Swapping side chains on a minibinder for a DUF1801 protein

The target is a DUF1801 domain-containing protein from Opitutae, and the sequence shown may be a single domain of it.

Target sequence: MPKSATPPTVAEFLASLPADRRATITAVHQAIKKTVPKQKPFVAAGMGLGLIGYGKYRYKSASGREGEWFLIGLAAGKAYYSLHICSGGSEGYSVEKNAKKLGKVKCGRSCINFKKLEDLNLDVAMSLVKQAEKDGGINAVT

The binder is a helical minibinder of 87 residues.

Starting binder sequence: EEEEEEEESEEILRRIFGKSDDFILFVRIVEVFISENFFDDKDLTEEEIRKLIEKFIKNTFGGYSKEDRKPIFRFIYRAVKEYYKED

Predicted structure:
């Protein structure tokens, strides 16, 4: 176990980023906060991840495994930023279904990868964030 | 061929995870893992990539049998390779 067990605050995490990456992540972070203000942001360090999570919840899979996850994740990679939409939903992967509307981005099934803030259609991304709050987490037990 | 192989792997994984929602959760966890560990950095050897995936599976899916971990590993490894191809 590491001796320094205190995770960084979101403010500390943002301050640790290079200035250009900080500006982009801060802008998206602020948009998420405005869109889902009830979902307290946190740094997801407990899973070895360096990203901002929103909407932390506990899950229990059909096999009985339990853990913590989040509805929304925001990461600053080396070459890309990633916005993760990790909610449930009756029709599966909202990011994948809306990929053509999200701008000049590369989408996985649940992640939106973009190089510059202007490449992301932020309004569409925030509509998916809002829907994720309404849908809730997959296999949530809380 | 790639699409056919992916559909077969998904069918096997859906059998392992049971309900469709559990498979969706699995995919989302894998995508976060990949974005945090393998995003455009190509300094890793094949052995280092394998060890990262094995550690992740042990920490996240350690309750699954060795038989079930094999298709889980293969799915993640394929996703890692495709992630690097998108550049």
């Amino acid at each position: 176990m590491p001796k320094s067990a205190t995770p960084p605050t979101v403010a500390e995490f943002l301050a640790s980023l290079p200035a250009d990456r900080r500006a982009t992540i801060t802008a998206v972070h602020q948009a998420i906060k405005k869109t889902v203000p009830k979902q307290k942001p946190f740094v997801a360090a407990g899973m070895g991840l360096g990203l901002i999570g929103y909407g932390k919840y506990r899950y229990k899979s059909a096999s009985g495994r339990e853990g913590e996850w989040f509805l929304i994740g925001l990461a600053a990679g080396k070459a890309y930023y990633s916005l993760h939409i990790c909610s449930g939903g009756s029709e599966g992967y909202s990011v994948e279904k809306n990929a053509k509307k999200l701008g000049k981005v590369k989408c996985g099934r649940s992640c939106i990868n973009f190089k510059k803030l202007e490449d992301l259609n932020l309004d569409v991304a925030m509509s998916l964030v809002k829907q994720a709050e309404k849908d809730g987490g997959i296999n949530a037990v809380t | 061929e790639e699409e056919e192989e992916e559909e077969e792997s998904e069918e096997i994984l859906r059998r392992i995870f049971g309900k469709s929602d559990d498979f969706i959760l699995f995919v989302r966890i894998v995508e976060v893992f990949i974005s945090e560990n393998f995003f455009d950095d190509k300094d890793l050897t094949e052995e280092e990539i394998r060890k990262l995936i094995e550690k992740f599976i042990k920490n996240t899916f350690g309750g699954y049998s060795k038989e079930d971990r094999k298709p889980i590993f293969r799915f993640i490894y394929r996703a890692v390779k495709e992630y690097y191809k998108e550049d």

The target's site spans strands bearing Trp69, Phe70 and His84, and surrounding loops bearing Tyr93, Arg109 and Ile138. The binder meets it mainly through its second helix. All structures and binding outcomes here are computed, not measured. Every swap is in the binder, and each mutant is compared with the reference, the best design up to that point.

1. Predicted affinity for the Glu10Ala mutant goes down. In the reference, Glu10 on the binder's first helix forms a salt bridge with target Arg109. The mutant cannot be placed on the target with confidence, so its contacts are unknown. Alanine has no charge to offer the arginine, which probably explains the loss.

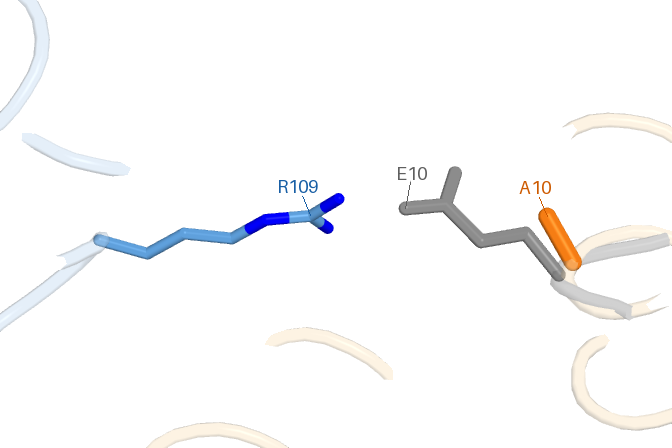
Glu10Ala near target Arg109, overlaid on the reference's pose, with the old side chain gray, the new one orange and target residues blue. These views use one predicted model apiece and draw its polar contacts as dashes; the discussion ignores those that don't recur across predictions.

2. For the Phe23Leu, Glu31Asp and Val32Ala mutant, we'd expect weaker binding than the reference's. All three sit on the second helix. Phe23 only grazes the target, but Glu31 hydrogen-bonds to the backbone of target Arg109, Ser110 and Cys111, and Val32 rests against target Trp69, Phe70 and His84. No reliable pose emerges. Shortening either close contact could be responsible.

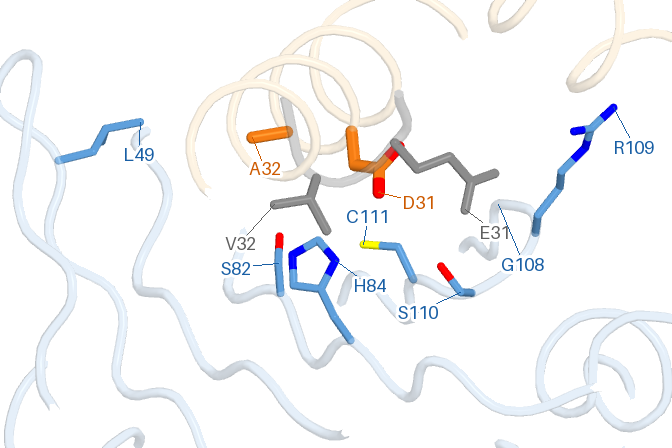
Glu31Asp and Val32Ala with target His84, Arg109, Ser110 and Cys111.

3. Under Phe23Val, Ile29Met and Glu31Gln, the interface is predicted to weaken. Ile29 lies against target Trp69 in the reference, and the mutant's placement is uncertain. Glutamine keeps Glu31's length but trades a charged oxygen for an amide nitrogen, which may suit the target's backbone less well, though the other swaps could contribute.

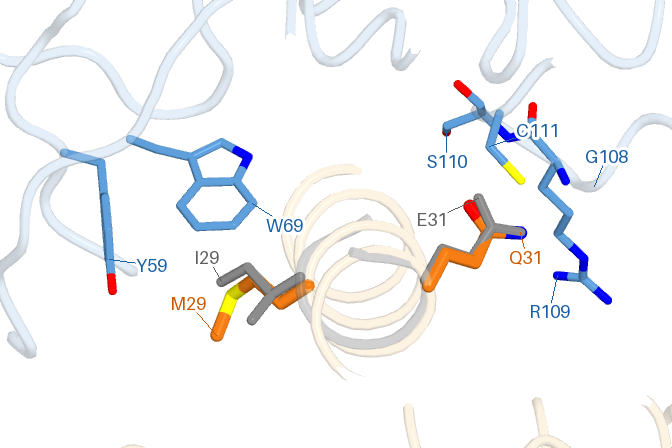
Glu31Gln and Ile29Met overlaid on the reference's pose, with target Trp69, Arg109, Ser110 and Cys111.

4. With Ile24Val, Val32Tyr and Gly62Asp, the modelled interaction is disfavoured. Ile24 touches target Tyr93 and Ile138 in the reference, while the binder's Gly62 is in a loop with no lasting contact. The mutant finds no dependable pose. A tyrosine ring may crowd Val32's space, but its effect cannot be separated from the rest.

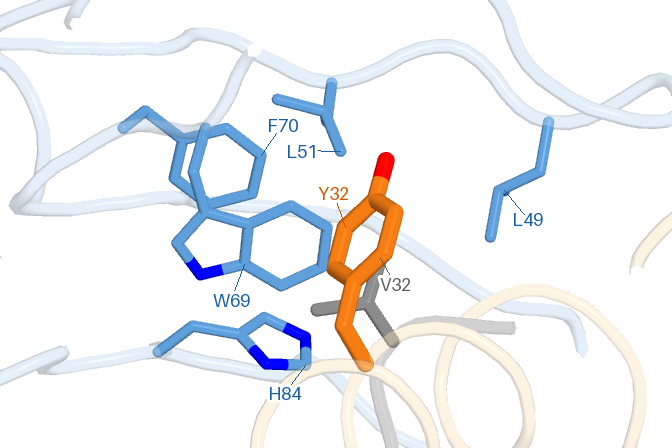
Val32Tyr among target Leu49, Leu51, Trp69, Phe70 and His84.

5. The computed effect of Val32Ala alone is unfavourable, and the pose again becomes uncertain. Alanine lacks the methyl branches that valine sets against target Trp69, Phe70 and His84, so it probably leaves this largely nonpolar patch underfilled.

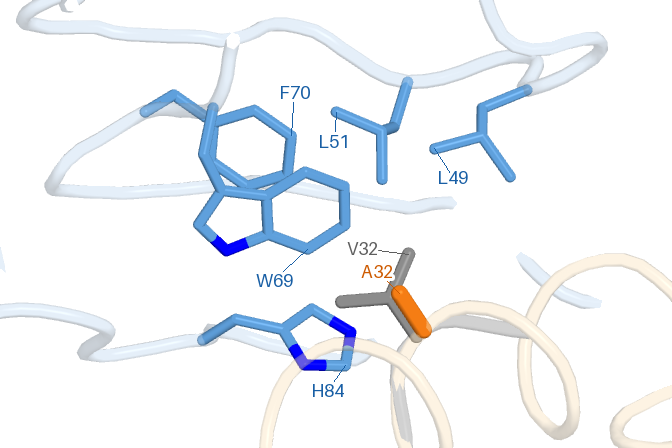
Val32Ala overlaid on the reference's pose, with target Trp69, Phe70 and His84.

6. Think of Val27Ile, Glu31Asp and Asp40Ala as a predicted downgrade to binding. In the reference, Val27 leans on target Arg109 and the loop residue Asp40 brushes target Ala79. The new contacts cannot be read reliably. Aspartate may be too short for Glu31's backbone hydrogen bonds, although it again comes with other swaps.

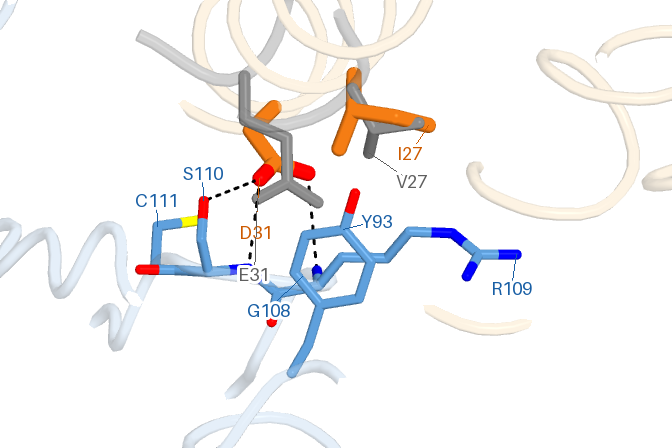
Glu31Asp and Val27Ile with target Tyr93, Arg109, Ser110 and Cys111.

7. Predicted affinity for the Val32His mutant falls, and no trustworthy binding position is found. Histidine is larger and more polar than valine, and either property could sit badly among the target's Trp69, Phe70 and His84 rings. Taken with the alanine result, this suggests that the position needs a close fit.

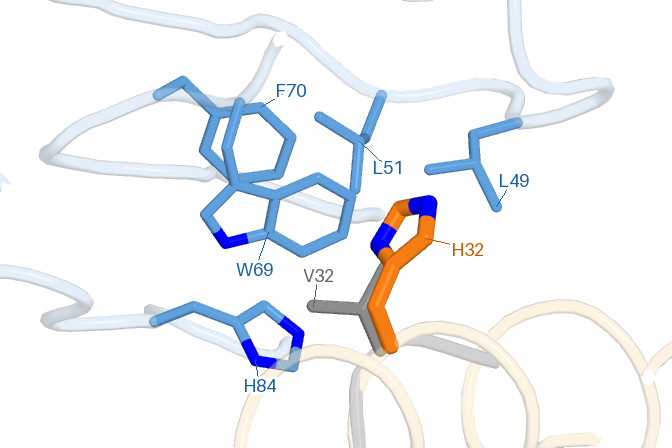
Val32His overlaid on the reference's pose, with target Trp69, Phe70 and His84.

8. For Ile29Met, Glu31Gln and Thr60Ser, we'd expect binding to fall short of the reference's. Thr60, on the third helix, only skims target Arg65, and the mutant's pose is unresolved. The swaps at 29 and 31 are shared with mutant 3, which casts suspicion on the pair without singling out either.

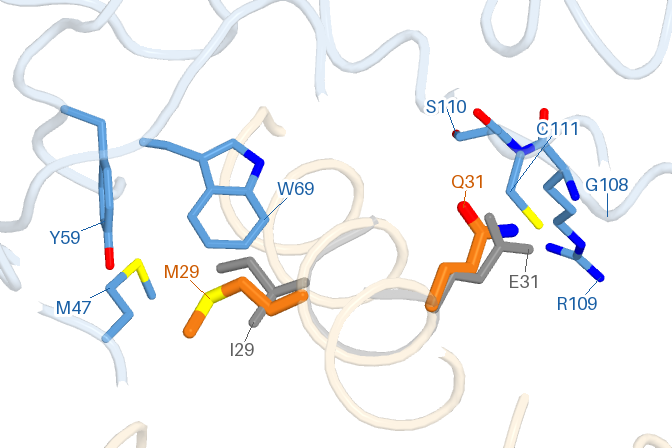
Glu31Gln and Ile29Met overlaid on the reference's pose, with target Tyr59, Trp69, Arg109 and Ser110.

9. Under Val32Thr, the modelled interface becomes weaker, with no well-defined pose. Threonine has almost the same shape as valine, with a hydroxyl replacing one methyl. The target surface around Trp69 and Phe70 therefore seems to need nonpolar character as well as a matching size.

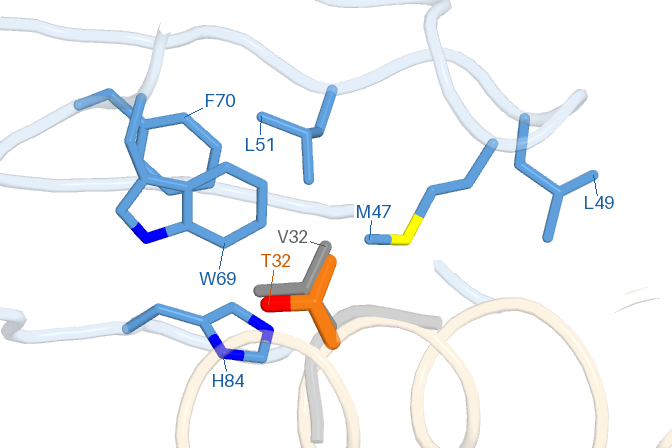
Val32Thr among target Leu49, Leu51, Trp69, Phe70 and His84.

10. With Ile24Tyr, Leu25Glu and Val32Tyr, interaction with the target is predicted to be disfavoured. Leu25 nestles among target Tyr59, Trp69 and Ile138 in the reference, where a charged glutamate could be costly to bury. The tyrosines also add bulk at existing contacts. The mutant's placement is too uncertain to show which matters.

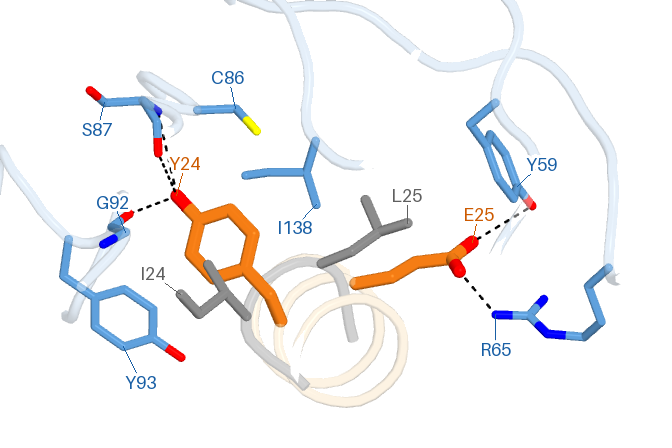
Ile24Tyr and Leu25Glu with target Tyr59, Tyr93 and Ile138.

11. Together, Asp22Thr, Val32Leu and Glu36Tyr have an unfavourable computed effect. In the reference, Asp22 hydrogen-bonds to target Asn139 and the backbone of target Ala62, while Glu36 lightly touches target Leu49, Gly50 and Leu51. No convincing pose results. Threonine may miss Asp22's partners, or the larger side chains may crowd the helix.

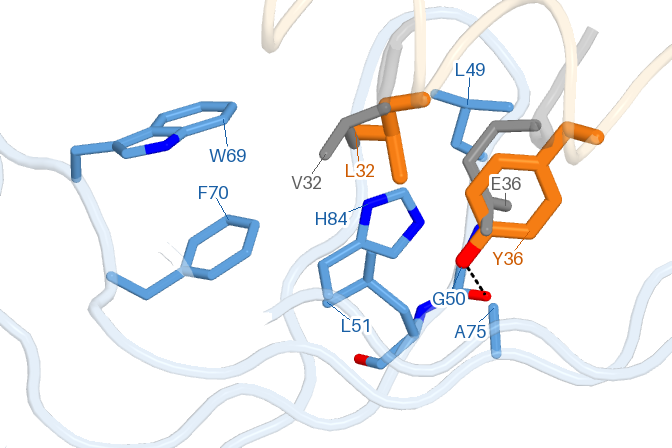
Glu36Tyr and Val32Leu with target Leu49, Gly50, Leu51, Trp69 and Phe70.

12. Think of Arg28Asn as a large predicted upgrade to binding. Arg28, midway along the second helix, hydrogen-bonds to target Ser110 and the backbone of target Cys86, Ser87 and Gly92, and touches target Ile138. Asn28 keeps only the Cys86 contact and the Ser110 bond. Elsewhere, the binder's Asp40 gains a hydrogen bond to the backbone of target Ala79, and its Phe39 leaves target Gly77.

A shorter contact list does not itself explain the gain. Perhaps a compact, neutral side chain lets the helix seat better than a long positive one near target Arg109. This mutant becomes the reference.

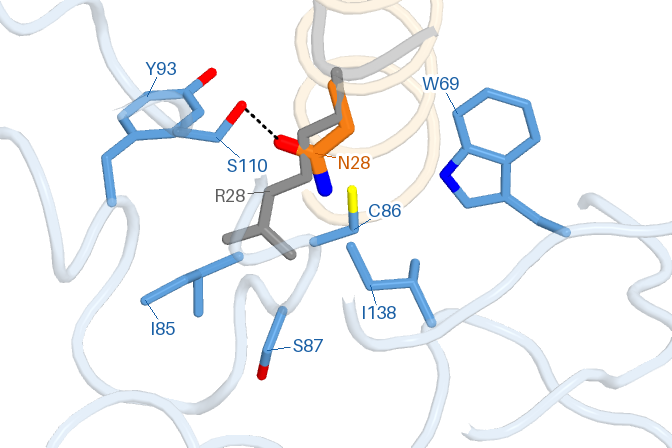
Arg28Asn with target Cys86, Ser87, Ser110 and Ile138.

13. Predicted affinity for the Ser35Asn mutant drops. In the new reference, Ser35 makes only light contact with target Ser82 and His84. Asn35 presses against His84 and hydrogen-bonds to target Asn113, so the contacts do not account for the result. The larger side chain may fit less comfortably, and serine stays.

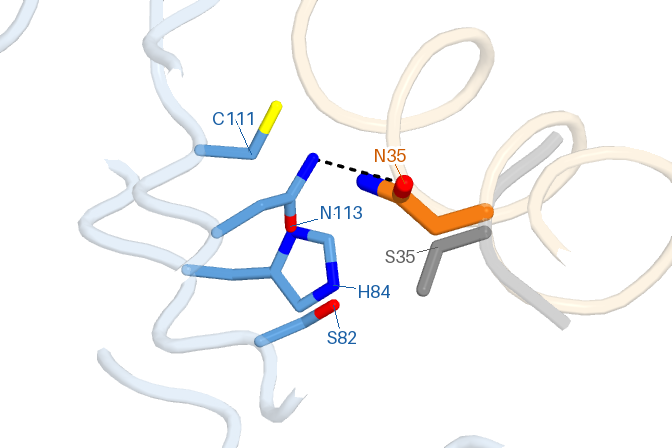
Ser35Asn with target Ser82, His84 and Asn113.

14. For Ile24Met, Glu36Val and Phe61Tyr, we'd expect stronger binding than the reference's. Met24 retains isoleucine's contacts with target Tyr93 and Ile138, extends to target Gly88, Gly89 and Gly92, and hydrogen-bonds to Tyr93 through its own backbone. Val36 gives up glutamate's contacts with target Leu49 and Gly50, including a hydrogen bond, and settles against target Leu51. The binder's Tyr61 loses phenylalanine's faint touch on target Arg65.

Elsewhere in the binder, Asn28 gains a hydrogen bond to target Trp69 and contact with Ser110, Val32 reaches target Leu51, and Asp40 loses target Gly77 and Ala79. Flexible methionine plausibly suits the glycine-rich loop, and valine the nonpolar leucine, but neither is tested alone. All three swaps carry forward.

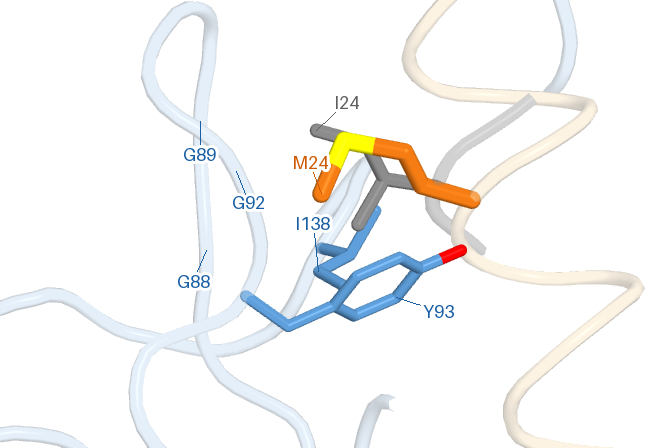
Ile24Met with target Gly88, Gly89, Gly92, Tyr93 and Ile138.

15. Under Ile29Gln, Tyr64Phe and Asp87Gln, the interface is predicted to strengthen. Gln29 lies against target Trp69 as isoleucine did, and Phe64 keeps tyrosine's contact with target Arg65. At the binder's C-terminus, Gln87 just reaches target Ala79 and Tyr80, where aspartate had no stable contact. The binder's Met24 loses target Ile138, and its Asn28 rests less on target Ser110. These small shifts leave the gain unexplained. All three swaps join the reference.

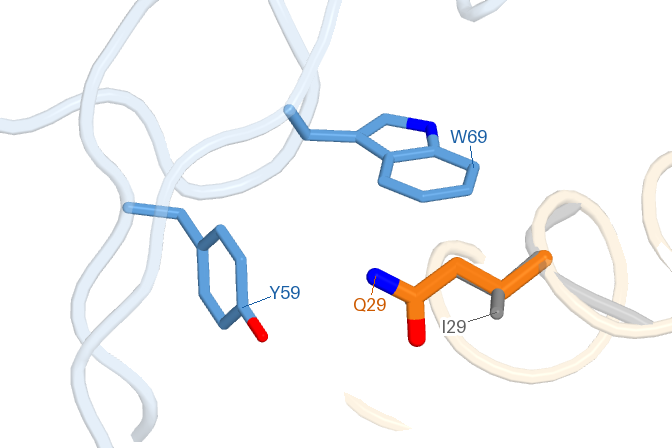
Ile29Gln with target Tyr59 and Trp69.

16. With Glu10Ala, Phe17Leu and Glu31Asp, the modelled interaction is strongly disfavoured. Ala10 loses the salt bridge to target Arg109, while Leu17, like phenylalanine, stays peripheral near target Arg65. Asp31 forms its own bridge to Arg109 but loses glutamate's hydrogen bonds to target Arg109, Ser110 and Cys111. The binder's Phe39 also loses its backbone bonds to target Lys78 and Ala79.

Binder Leu25, Ser35 and Asp40 gain contacts, and binder Arg14 moves away from the like-charged Arg109, evidently without compensating. Glu10Ala already lowers predicted binding in mutant 1, so the lost bonds at 31 are a likely contributor but not an isolated cause.

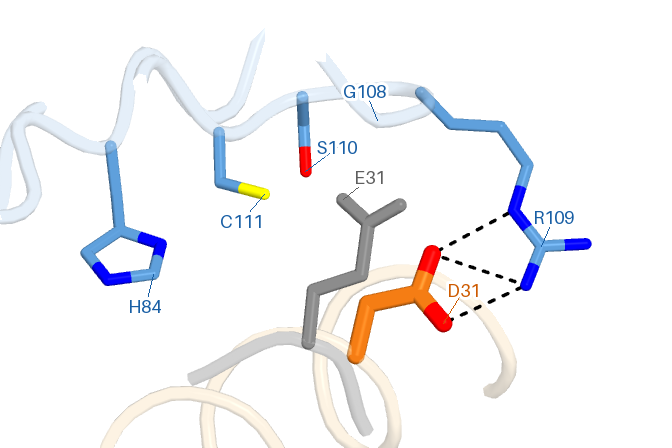
Glu31Asp with target Gly108, Arg109, Ser110 and Cys111.

17. The computed effect of Asp21Lys, Phe39Leu and Glu86Gln is unfavourable. Lys21 stays barely within reach of target Ile138 and Asn139, as aspartate did, and Gln86 loses a slight contact with target Lys106. Leu39 keeps target Tyr80 and gains Gly77, but loses phenylalanine's contact with target Asn113 and its backbone bonds to target Lys78 and Ala79. The ring may help hold that binder loop in register, though the charge changes could also matter.

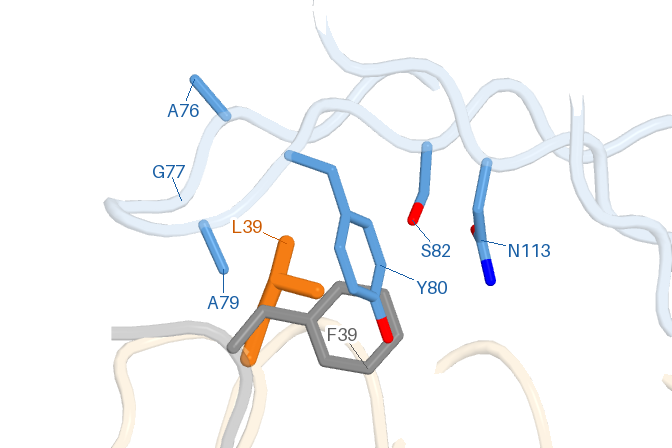
Phe39Leu with target Gly77, Ala79, Tyr80 and Asn113.

The best design is mutant 15, which carries Ile24Met, Arg28Asn, Ile29Gln, Glu36Val, Phe61Tyr, Tyr64Phe and Asp87Gln. Its interface is modelled with confidence, and it is predicted to bind far better than the start.

Final binder sequence: EEEEEEEESEEILRRIFGKSDDFMLFVNQVEVFISVNFFDDKDLTEEEIRKLIEKFIKNTYGGFSKEDRKPIFRFIYRAVKEYYKEQ

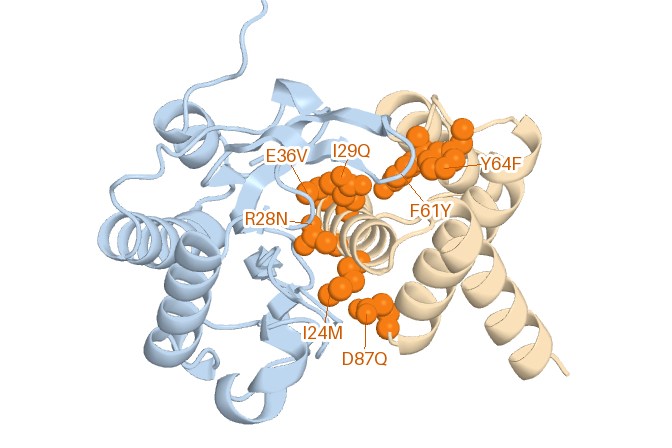
The whole final complex, with the target pale blue, the binder pale orange and side chains that differ from the start as orange spheres.

For this target, the predictions favour a closely seated second helix. The clearest evidence is for a compact, neutral asparagine at binder position 28, hydrogen-bonding to target Trp69 and Ser110, and a nonpolar valine at 32, against target Leu49, Leu51, Trp69, Phe70 and His84. They also favour an acid at 10 to pair with target Arg109, and a small serine at 35 beside target His84.

Combined swaps give less direct support to binder Glu31 along the target backbone from Arg109 to Cys111, Met24 by target Tyr93, Val36 on target Leu51, and Phe39 beside target Tyr80. Binder Asp22 supplies hydrogen bonds at the edge, and Leu25 provides nonpolar contact with target Tyr59, Trp69 and Ile138.

The predictions argue against arginine at binder position 28, smaller, bulkier or polar replacements at 32, asparagine at 35 and loss of the acid at 10. More tentatively, they discourage shortening or neutralising Glu31 and removing the ring of Phe39. At this site, an extra hydrogen bond does not reliably improve predicted binding.